The target, a bacterial PemK/MazF family toxin of a type II toxin-antitoxin system: MTSNRPFPPASFPQIGEVYWVNLPNQPNDPHQPRTAIVISPNGRNKSCNDIIVVPTTSSAKFRAHPLVHVLLPAGEGGLKRNSIVRCDQVTTIDKSLLGSGALGSPIGAKYQEQIIRGVRRAIADPTA

The starting binder, a nanobody: QVQLVESGGGLVQAGGSLRLSCAASGNIHRILDVGWYRQTPGSQRELVATIENIGGRWAGNTNYVDSVKGRFTISGDNAKNTVYLQMSSLKPEDTAVYYCNLADLNTATGIVYNYWGQGTQVTVSS

This is the structural model for those sequences.
């Protein structure tokens, strides 16, 4: 445990936590850090080298699509800006691509539910 | 390694003012943003205010939680790697430990490091 942190981090990323992530693009594209939300279950988050995340954007130019994007207010999960969760960009990443800790407590259950439904829509779940 | 040191907390009467400082030192690569957060015992840490750093400058892109808008002002000093939270019209509800968070991008690896200070206590008496 580092003594200069407000509280010790969990030993593995927790579902609903927000992290800065290094999401690699094409090999010749510059890496752009972005925040992302852990949506994989804690069993995987603990035991595997990779996790499933959904990235966010705070770009003013991004147009949210109500079926597959979820709006999060600044402060939720420790996010510093109002953000749009891009459920259609769900991805698996190695834990080594995560920043040095969660930005805050997990996002609220209602947002987690909305994000899960958005992902289901993005993968053509007819019941979503 | 980066160290963040908060200072400026203390006991103040309701309606009073305090200025918190968050001083960063160490091997800083590229600061993305700084945020002030606060926490009371038994509660989740909550965001208070944020400021972005663009191109090495505090660009004035700021955000505040509704409960502090108009009362708190976040600012930065490029020369000192220091961010401030000017708190005015303090209320007992503002009593908390205040933490700063600095996001530093290591441009060689693409990994963002979040650094937290140890916190400074603000107590507002009625």
């Amino acid at each position: 445990m580092t003594s200069n942190r407000p509280f010790p981090p969990a030993s593995f990323p927790q579902i609903g936590e927000v992290y800065w992530v290094n999401l690699p693009n094409q090999p010749n594209d510059p890496h752009q850090p972005r925040t992302a939300i852990v949506i994989s279950p804690n069993g995987r988050n603990k035991s595997c080298n990779d996790i499933i995340v959904v990235p966010t954007t705070s770009s003013a130019k991004f147009r949210a699509h109500p079926l597959v994007h979820v709006l999060l207010p600044a402060g939720e999960g420790g996010l510093k800006r109002n953000s749009i969760v891009r459920c259609d960009q769900v991805t698996t990443i190695d834990k080594s691509l995560l920043g040095s800790g969660a930005l805050g407590s997990p996002i609220g259950a209602k947002y987690q539910e909305q994000i899960i439904r958005g992902v289901r829509r993005a993968i053509a779940d007819p019941t979503a | 390694q980066v160290q963040l040191v908060e200072s400026g907390g203390g006991l103040v009467q309701a309606g009073g003012s305090l200025r918190l400082s968050c001083a960063a030192s160490g091997n800083i690569h590229r600061i993305l943003d700084v945020g002030w957060y606060r926490q009371t015992p038994g509660s989740q840490r909550e965001l208070v205010a944020t400021i972005e750093n663009i191109g090495g400058r505090w660009a004035g892109n700021t955000n505040y939680v509704d409960s502090v808008k108009g009362r708190f002002t976040i600012s930065g000093d490029n020369a000192k790697n220091t961010v401030y939270l000017q708190m005015s019209s303090l209320k007992p509800e503002d009593t908390a430990v205040y933490y700063c968070n600095l996001a530093d991008l290591n441009t060689a690896t693409g990994i963002v490091y979040n650094y937290w200070g140890q916190g400074t206590q603000v107590t507002v008496s009625s």

The site consists mostly of target loops around the strand residue Trp20. It offers nonpolar surface at Pro6, Phe7, Pro33 and Leu103, positive charge at Lys80 and Arg81, and polar groups at Asn22 and along the backbone near Ser100. Numbering is sequential along each chain, not an antibody scheme. All structures and outcomes here are computed rather than measured, so real binding may differ.

What does p.Asn114Leu do in the binder's CDR3?

Predicted affinity is higher. Asn114 hydrogen-bonds to the backbone of target Gly101; leucine trades that bond for packing against target Leu103 and keeps the main-chain bond to target Ser100. Nonpolar contact seems worth more here. The substitution enters the parent sequence, the best design so far, on which each trial builds.

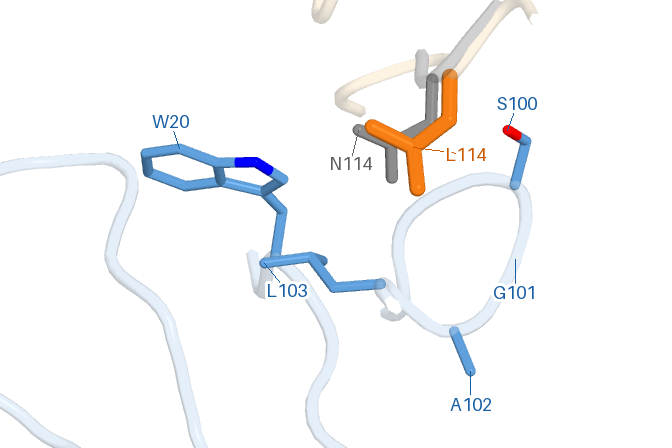
The p.Asn114Leu substitution, old side chain gray and new orange, with target Ser100, Gly101 and Leu103 in blue. Only one of the repeated predictions is pictured each time, with dashes for its possible hydrogen bonds; the text goes by what most predictions agree on, which may be fewer bonds.

How does the binder fare with p.Ile111Val and p.Leu114Asn together?

It comes out behind in the prediction, and the parent sequence stays. The shorter Val111 loses isoleucine's contact with target Leu97, while Asn114 exchanges target Leu103 for Gly101 again. Undoing the first trial probably contributes, leaving valine's own effect uncertain.

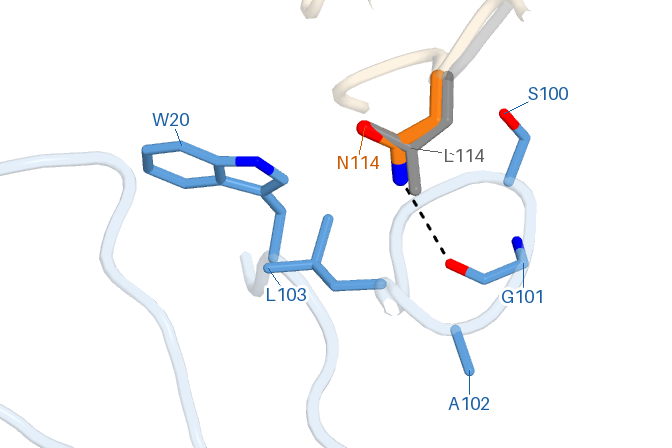
The p.Leu114Asn substitution beside target Ser100, Gly101 and Leu103.

What follows from p.Asn101Tyr, also in CDR3?

Predicted affinity is about unchanged, and tyrosine is not adopted. Asn101 hydrogen-bonds to target Lys80, whereas Tyr101 finds no lasting partner. Elsewhere, binder Leu32 gains target Pro33 and binder Leu47 loses target Ala74 and Gly75, among other shifts. The bond may be dispensable, or its loss offset.

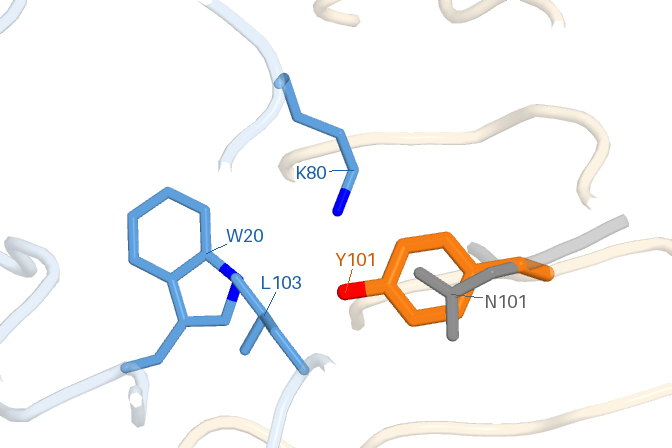
The p.Asn101Tyr substitution with target Trp20, Lys80 and Leu103.

What if p.Tyr113Phe is paired with p.Leu114Ser?

The pair is disfavored by the calculation and dropped. Phe113 rests against target Ser100 as tyrosine does. Ser114 keeps its main-chain bond but loses target Leu103, which makes this small polar residue the likelier cause, although the trial does not isolate it.

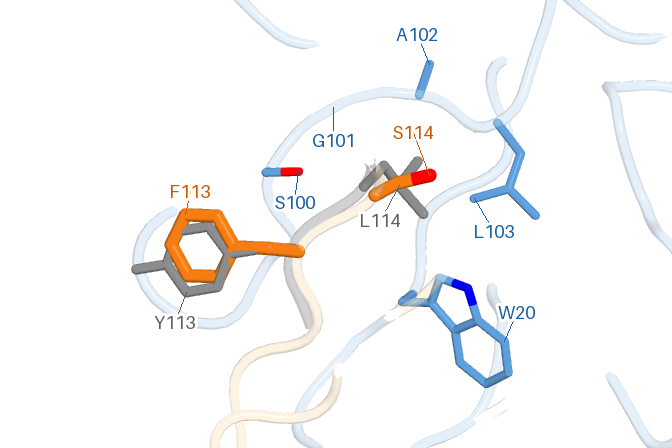
The p.Tyr113Phe and p.Leu114Ser substitutions near target Ser100 and Leu103.

How do p.Thr50Asp in CDR2 and p.Val112Ser in CDR3 affect the design?

It is far less likely to bind, by the model, and neither is kept. In the parent sequence, Thr50 touches target Lys80 and hydrogen-bonds to its backbone, while Val112 lies against target Trp20 and Pro33. The variant cannot be placed reliably, so its contacts are unknown. Burying a charge or removing nonpolar surface could each be responsible.

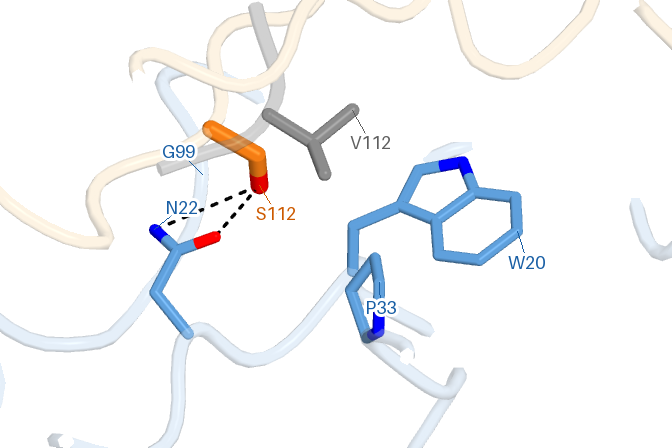
The p.Val112Ser substitution with target Trp20, Asn22 and Pro33.

What is the effect of p.Glu52Asn in CDR2?

It is predicted to be harmless but brings no gain, so the parent sequence stands. Asparagine stays against target Arg81 without glutamate's salt bridge, suggesting that this charge pair adds little here.

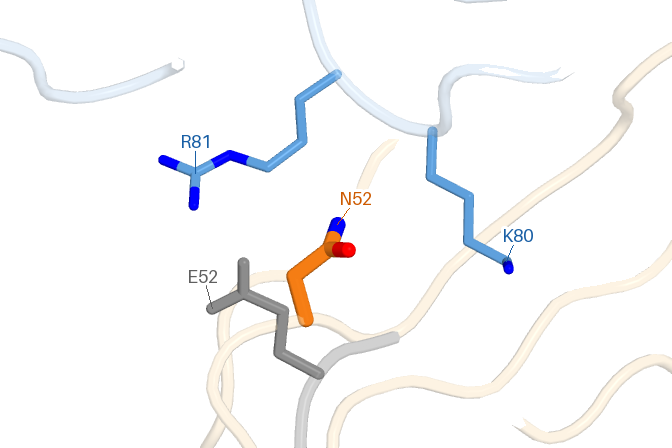
The p.Glu52Asn substitution beside target Lys80 and Arg81.

What happens with p.Gly35Leu in CDR1?

Predicted affinity is much lower, and glycine stays. Gly35 only grazes target Lys80, and the leucine variant yields no dependable bound structure. A bulky side chain may crowd the interface or disturb the nanobody's fold, but no contacts confirm either.

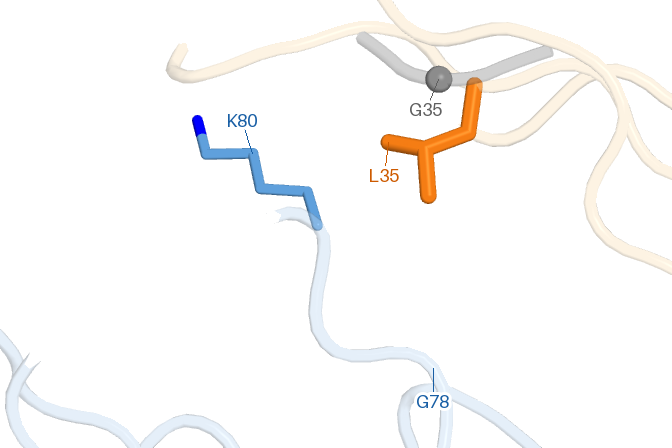
The p.Gly35Leu substitution near target Gly78 and Lys80.

And what of p.Gly110Lys in CDR3?

This substitution is favored by the calculation and joins the parent sequence. Glycine has only glancing contact with target Asn22 and Pro33, whereas lysine settles against Asn22. The added surface may explain the gain, since no salt bridge appears.

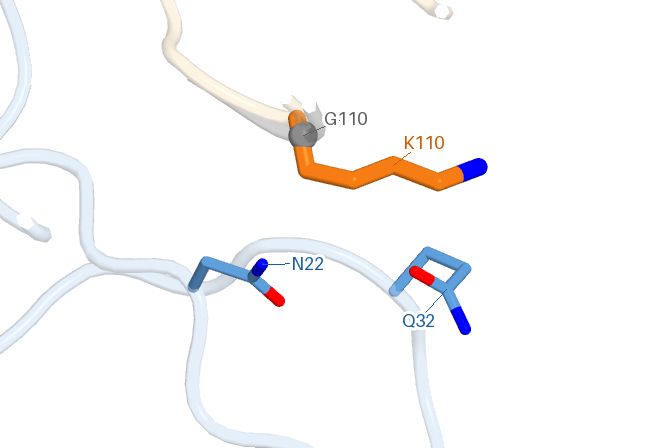
The p.Gly110Lys substitution with target Asn22 and Gln32.

What comes of combining p.Ala103Asp and p.Ile111Arg in CDR3?

The design comes out ahead in the prediction, and both are carried forward. Ala103 scarcely reaches target Trp20 and Lys80; aspartate presses against Trp20, hydrogen-bonds to it and forms a salt bridge with Lys80. A carboxylate suits these neighbors, an indole NH and a charged amine. Arg111 gives up isoleucine's contact with target Leu97, but bonds to the target's Leu98 backbone and meets Gly99.

Meanwhile, binder Asp33 moves its salt bridge from target Lys80 to Arg81, and binder Lys110 leaves target Asn22. The credit cannot be assigned to either substitution alone.

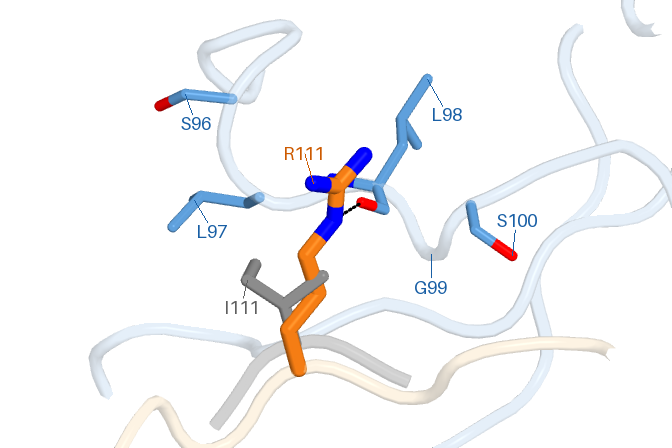
The p.Ile111Arg substitution alongside target Leu97, Leu98 and Gly99.

Where do p.Val34Tyr in CDR1 and p.Tyr113Glu in CDR3 leave the binder?

It is roughly level in the prediction, and neither is retained. Val34 merely brushes target Lys80, and Tyr34 makes no consistent target contact. Glu113 touches target Ser100 more lightly than tyrosine does. Both side chains appear peripheral.

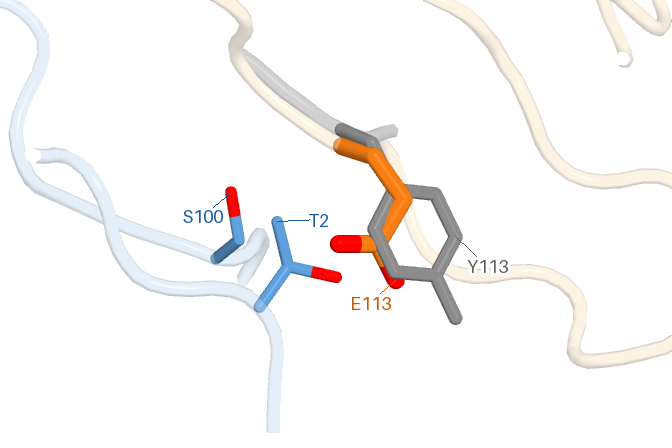
The p.Tyr113Glu substitution with target Thr2 and Ser100.

How does p.Glu52Asp in CDR2 perform alongside p.Leu105Tyr in CDR3?

Together they are predicted to be helpful, and both enter the parent sequence. The shorter Asp52 keeps the salt bridge to target Arg81 with less packing. Tyr105 preserves leucine's contact with target Pro33 and also lies against target Asn22, forming a hydrogen bond that leucine's side chain cannot make. Elsewhere, binder Arg45 gains a bond to the target backbone at Leu103, while binder Thr50 loses its bond at Lys80. Tyrosine's reach is a plausible explanation, though it is not tested alone.

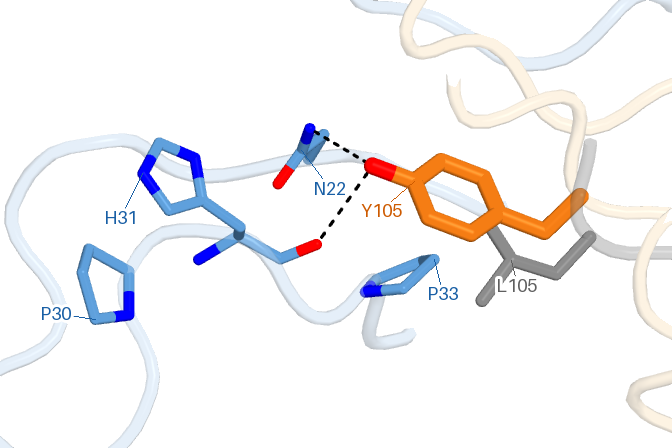
The p.Leu105Tyr substitution near target Asn22, His31 and Pro33.

What does p.Val112Tyr do?

It is strongly disfavored by the calculation, so valine remains. Tyrosine keeps valine's contacts and adds target Val21 and Asn22. However, binder Tyr105 loses its bond to target Asn22 and its contact with Pro33, and binder Arg45 loses its bond to target Leu103. The large ring seems to gain room at its neighbors' expense.

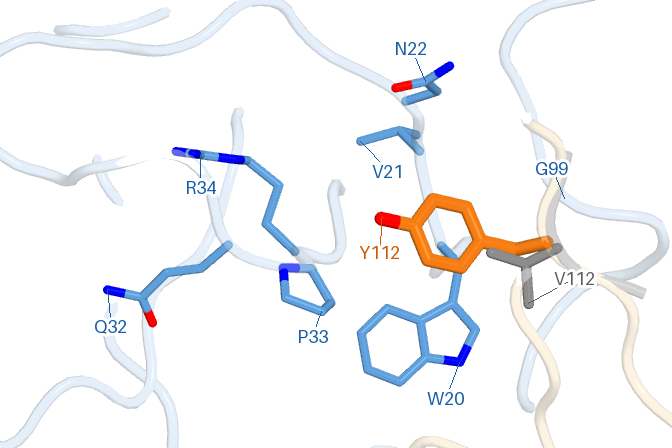
The p.Val112Tyr substitution among target Trp20, Val21, Asn22 and Pro33.

What results from p.Asp33Asn in CDR1 with p.Tyr113Trp in CDR3?

Predicted affinity hardly moves, and the parent sequence is unchanged. Asn33 remains against target Lys80 but cannot form the salt bridge to Arg81. Trp113 makes fuller contact with target Ser100, and binder Tyr37 gains a hydrogen bond to target Lys80. These effects may be small or may cancel.

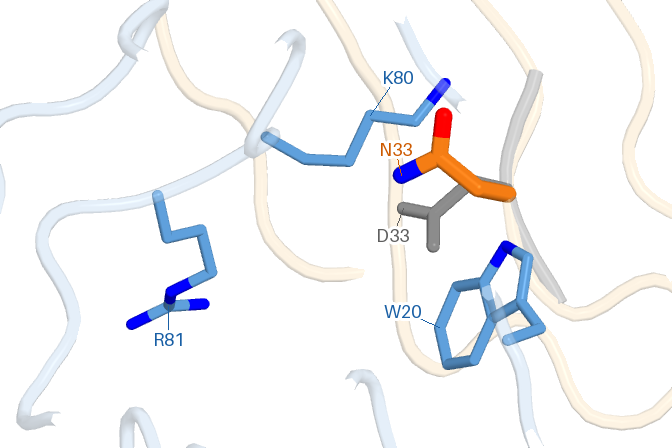
The p.Asp33Asn substitution with target Trp20, Lys80 and Arg81.

How does the binder respond to p.Val112Pro with p.Leu114Thr?

It falls far behind in the prediction, and both are discarded. Pro112 retains target Trp20 and the backbone bond with Ser100, but exchanges Pro33 for Val21 and Gly99. Thr114 loses leucine's packing against target Leu103, and binder Arg45 loses its bond to the same residue. Lost nonpolar contact and proline's restricted backbone could both contribute.

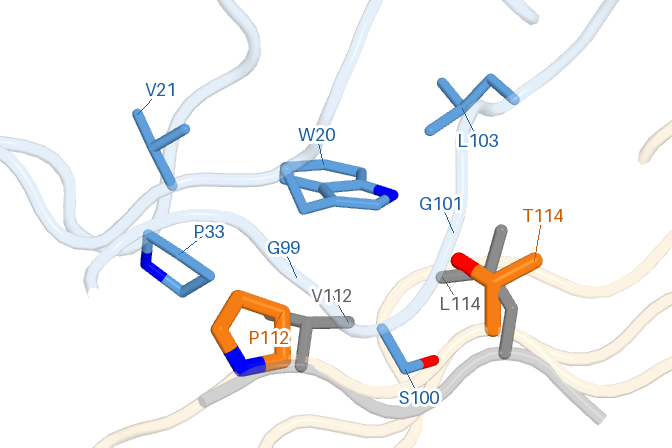
The p.Val112Pro and p.Leu114Thr substitutions with target Trp20, Pro33, Ser100 and Leu103.

What if p.Asp33Asn accompanies p.Tyr105Phe?

The design is about as likely to bind, by the model, and neither is taken up. Asn33 again forgoes the salt bridge to target Arg81. Phe105 loses the hydrogen bond to target Asn22 but still covers Asn22 and Pro33, suggesting that the ring matters more than its hydroxyl.

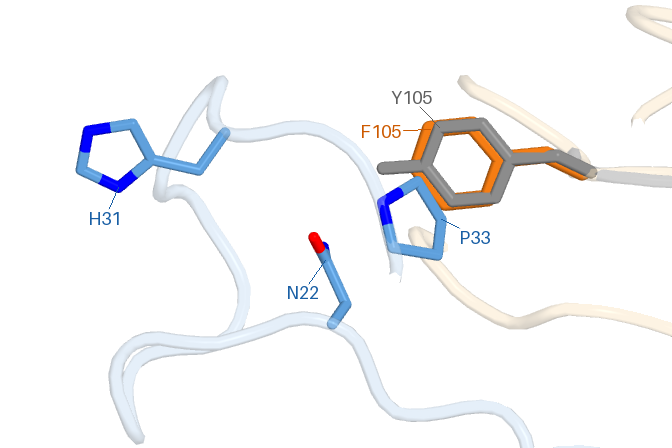
The p.Tyr105Phe substitution beside target Asn22, His31 and Pro33.

The best design overall carries p.Glu52Asp, p.Ala103Asp, p.Leu105Tyr, p.Gly110Lys, p.Ile111Arg and p.Asn114Leu. It comes out far ahead of the start in the prediction, with a confidently modelled interface.

Its sequence: QVQLVESGGGLVQAGGSLRLSCAASGNIHRILDVGWYRQTPGSQRELVATIDNIGGRWAGNTNYVDSVKGRFTISGDNAKNTVYLQMSSLKPEDTAVYYCNLDDYNTATKRVYLYWGQGTQVTVSS

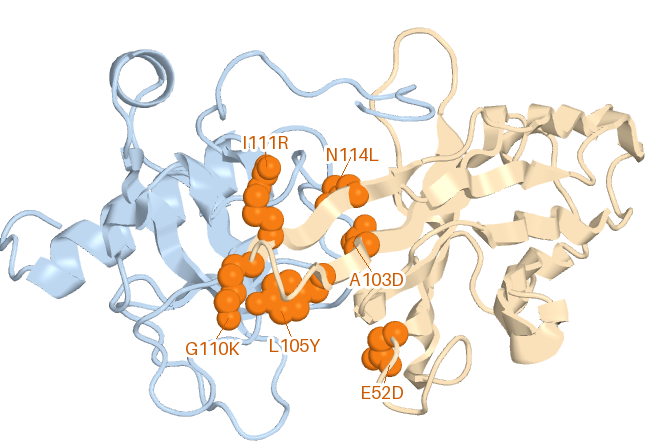
The whole final complex, target pale blue and binder pale orange, with side chains that differ from the start as orange spheres.

Against this target, the predictions favor a CDR3 that hydrogen-bonds through its backbone to target Ser100 and presents well-fitted nonpolar side chains: Val112 against target Trp20 and Pro33, and Leu114 against target Leu103. They also favor Lys110, although its contact does not persist. On evidence from paired substitutions, they favor Asp103 between target Trp20 and Lys80, Arg111 at the target's Leu98 backbone, and an aromatic ring at binder position 105 over target Asn22 and Pro33.

Binder framework residues Tyr99 and Trp116 cover target Pro6 and Phe7, but no trial varies them. Acidic binder residues at 33 and 52 pair with target Arg81, yet asparagine appears tolerated at either, and binder position 113 accepts varied side chains. The predictions argue against leucine in place of binder Gly35, small polar residues at 114, and tyrosine at 112, where serine and proline are also suspect from paired trials.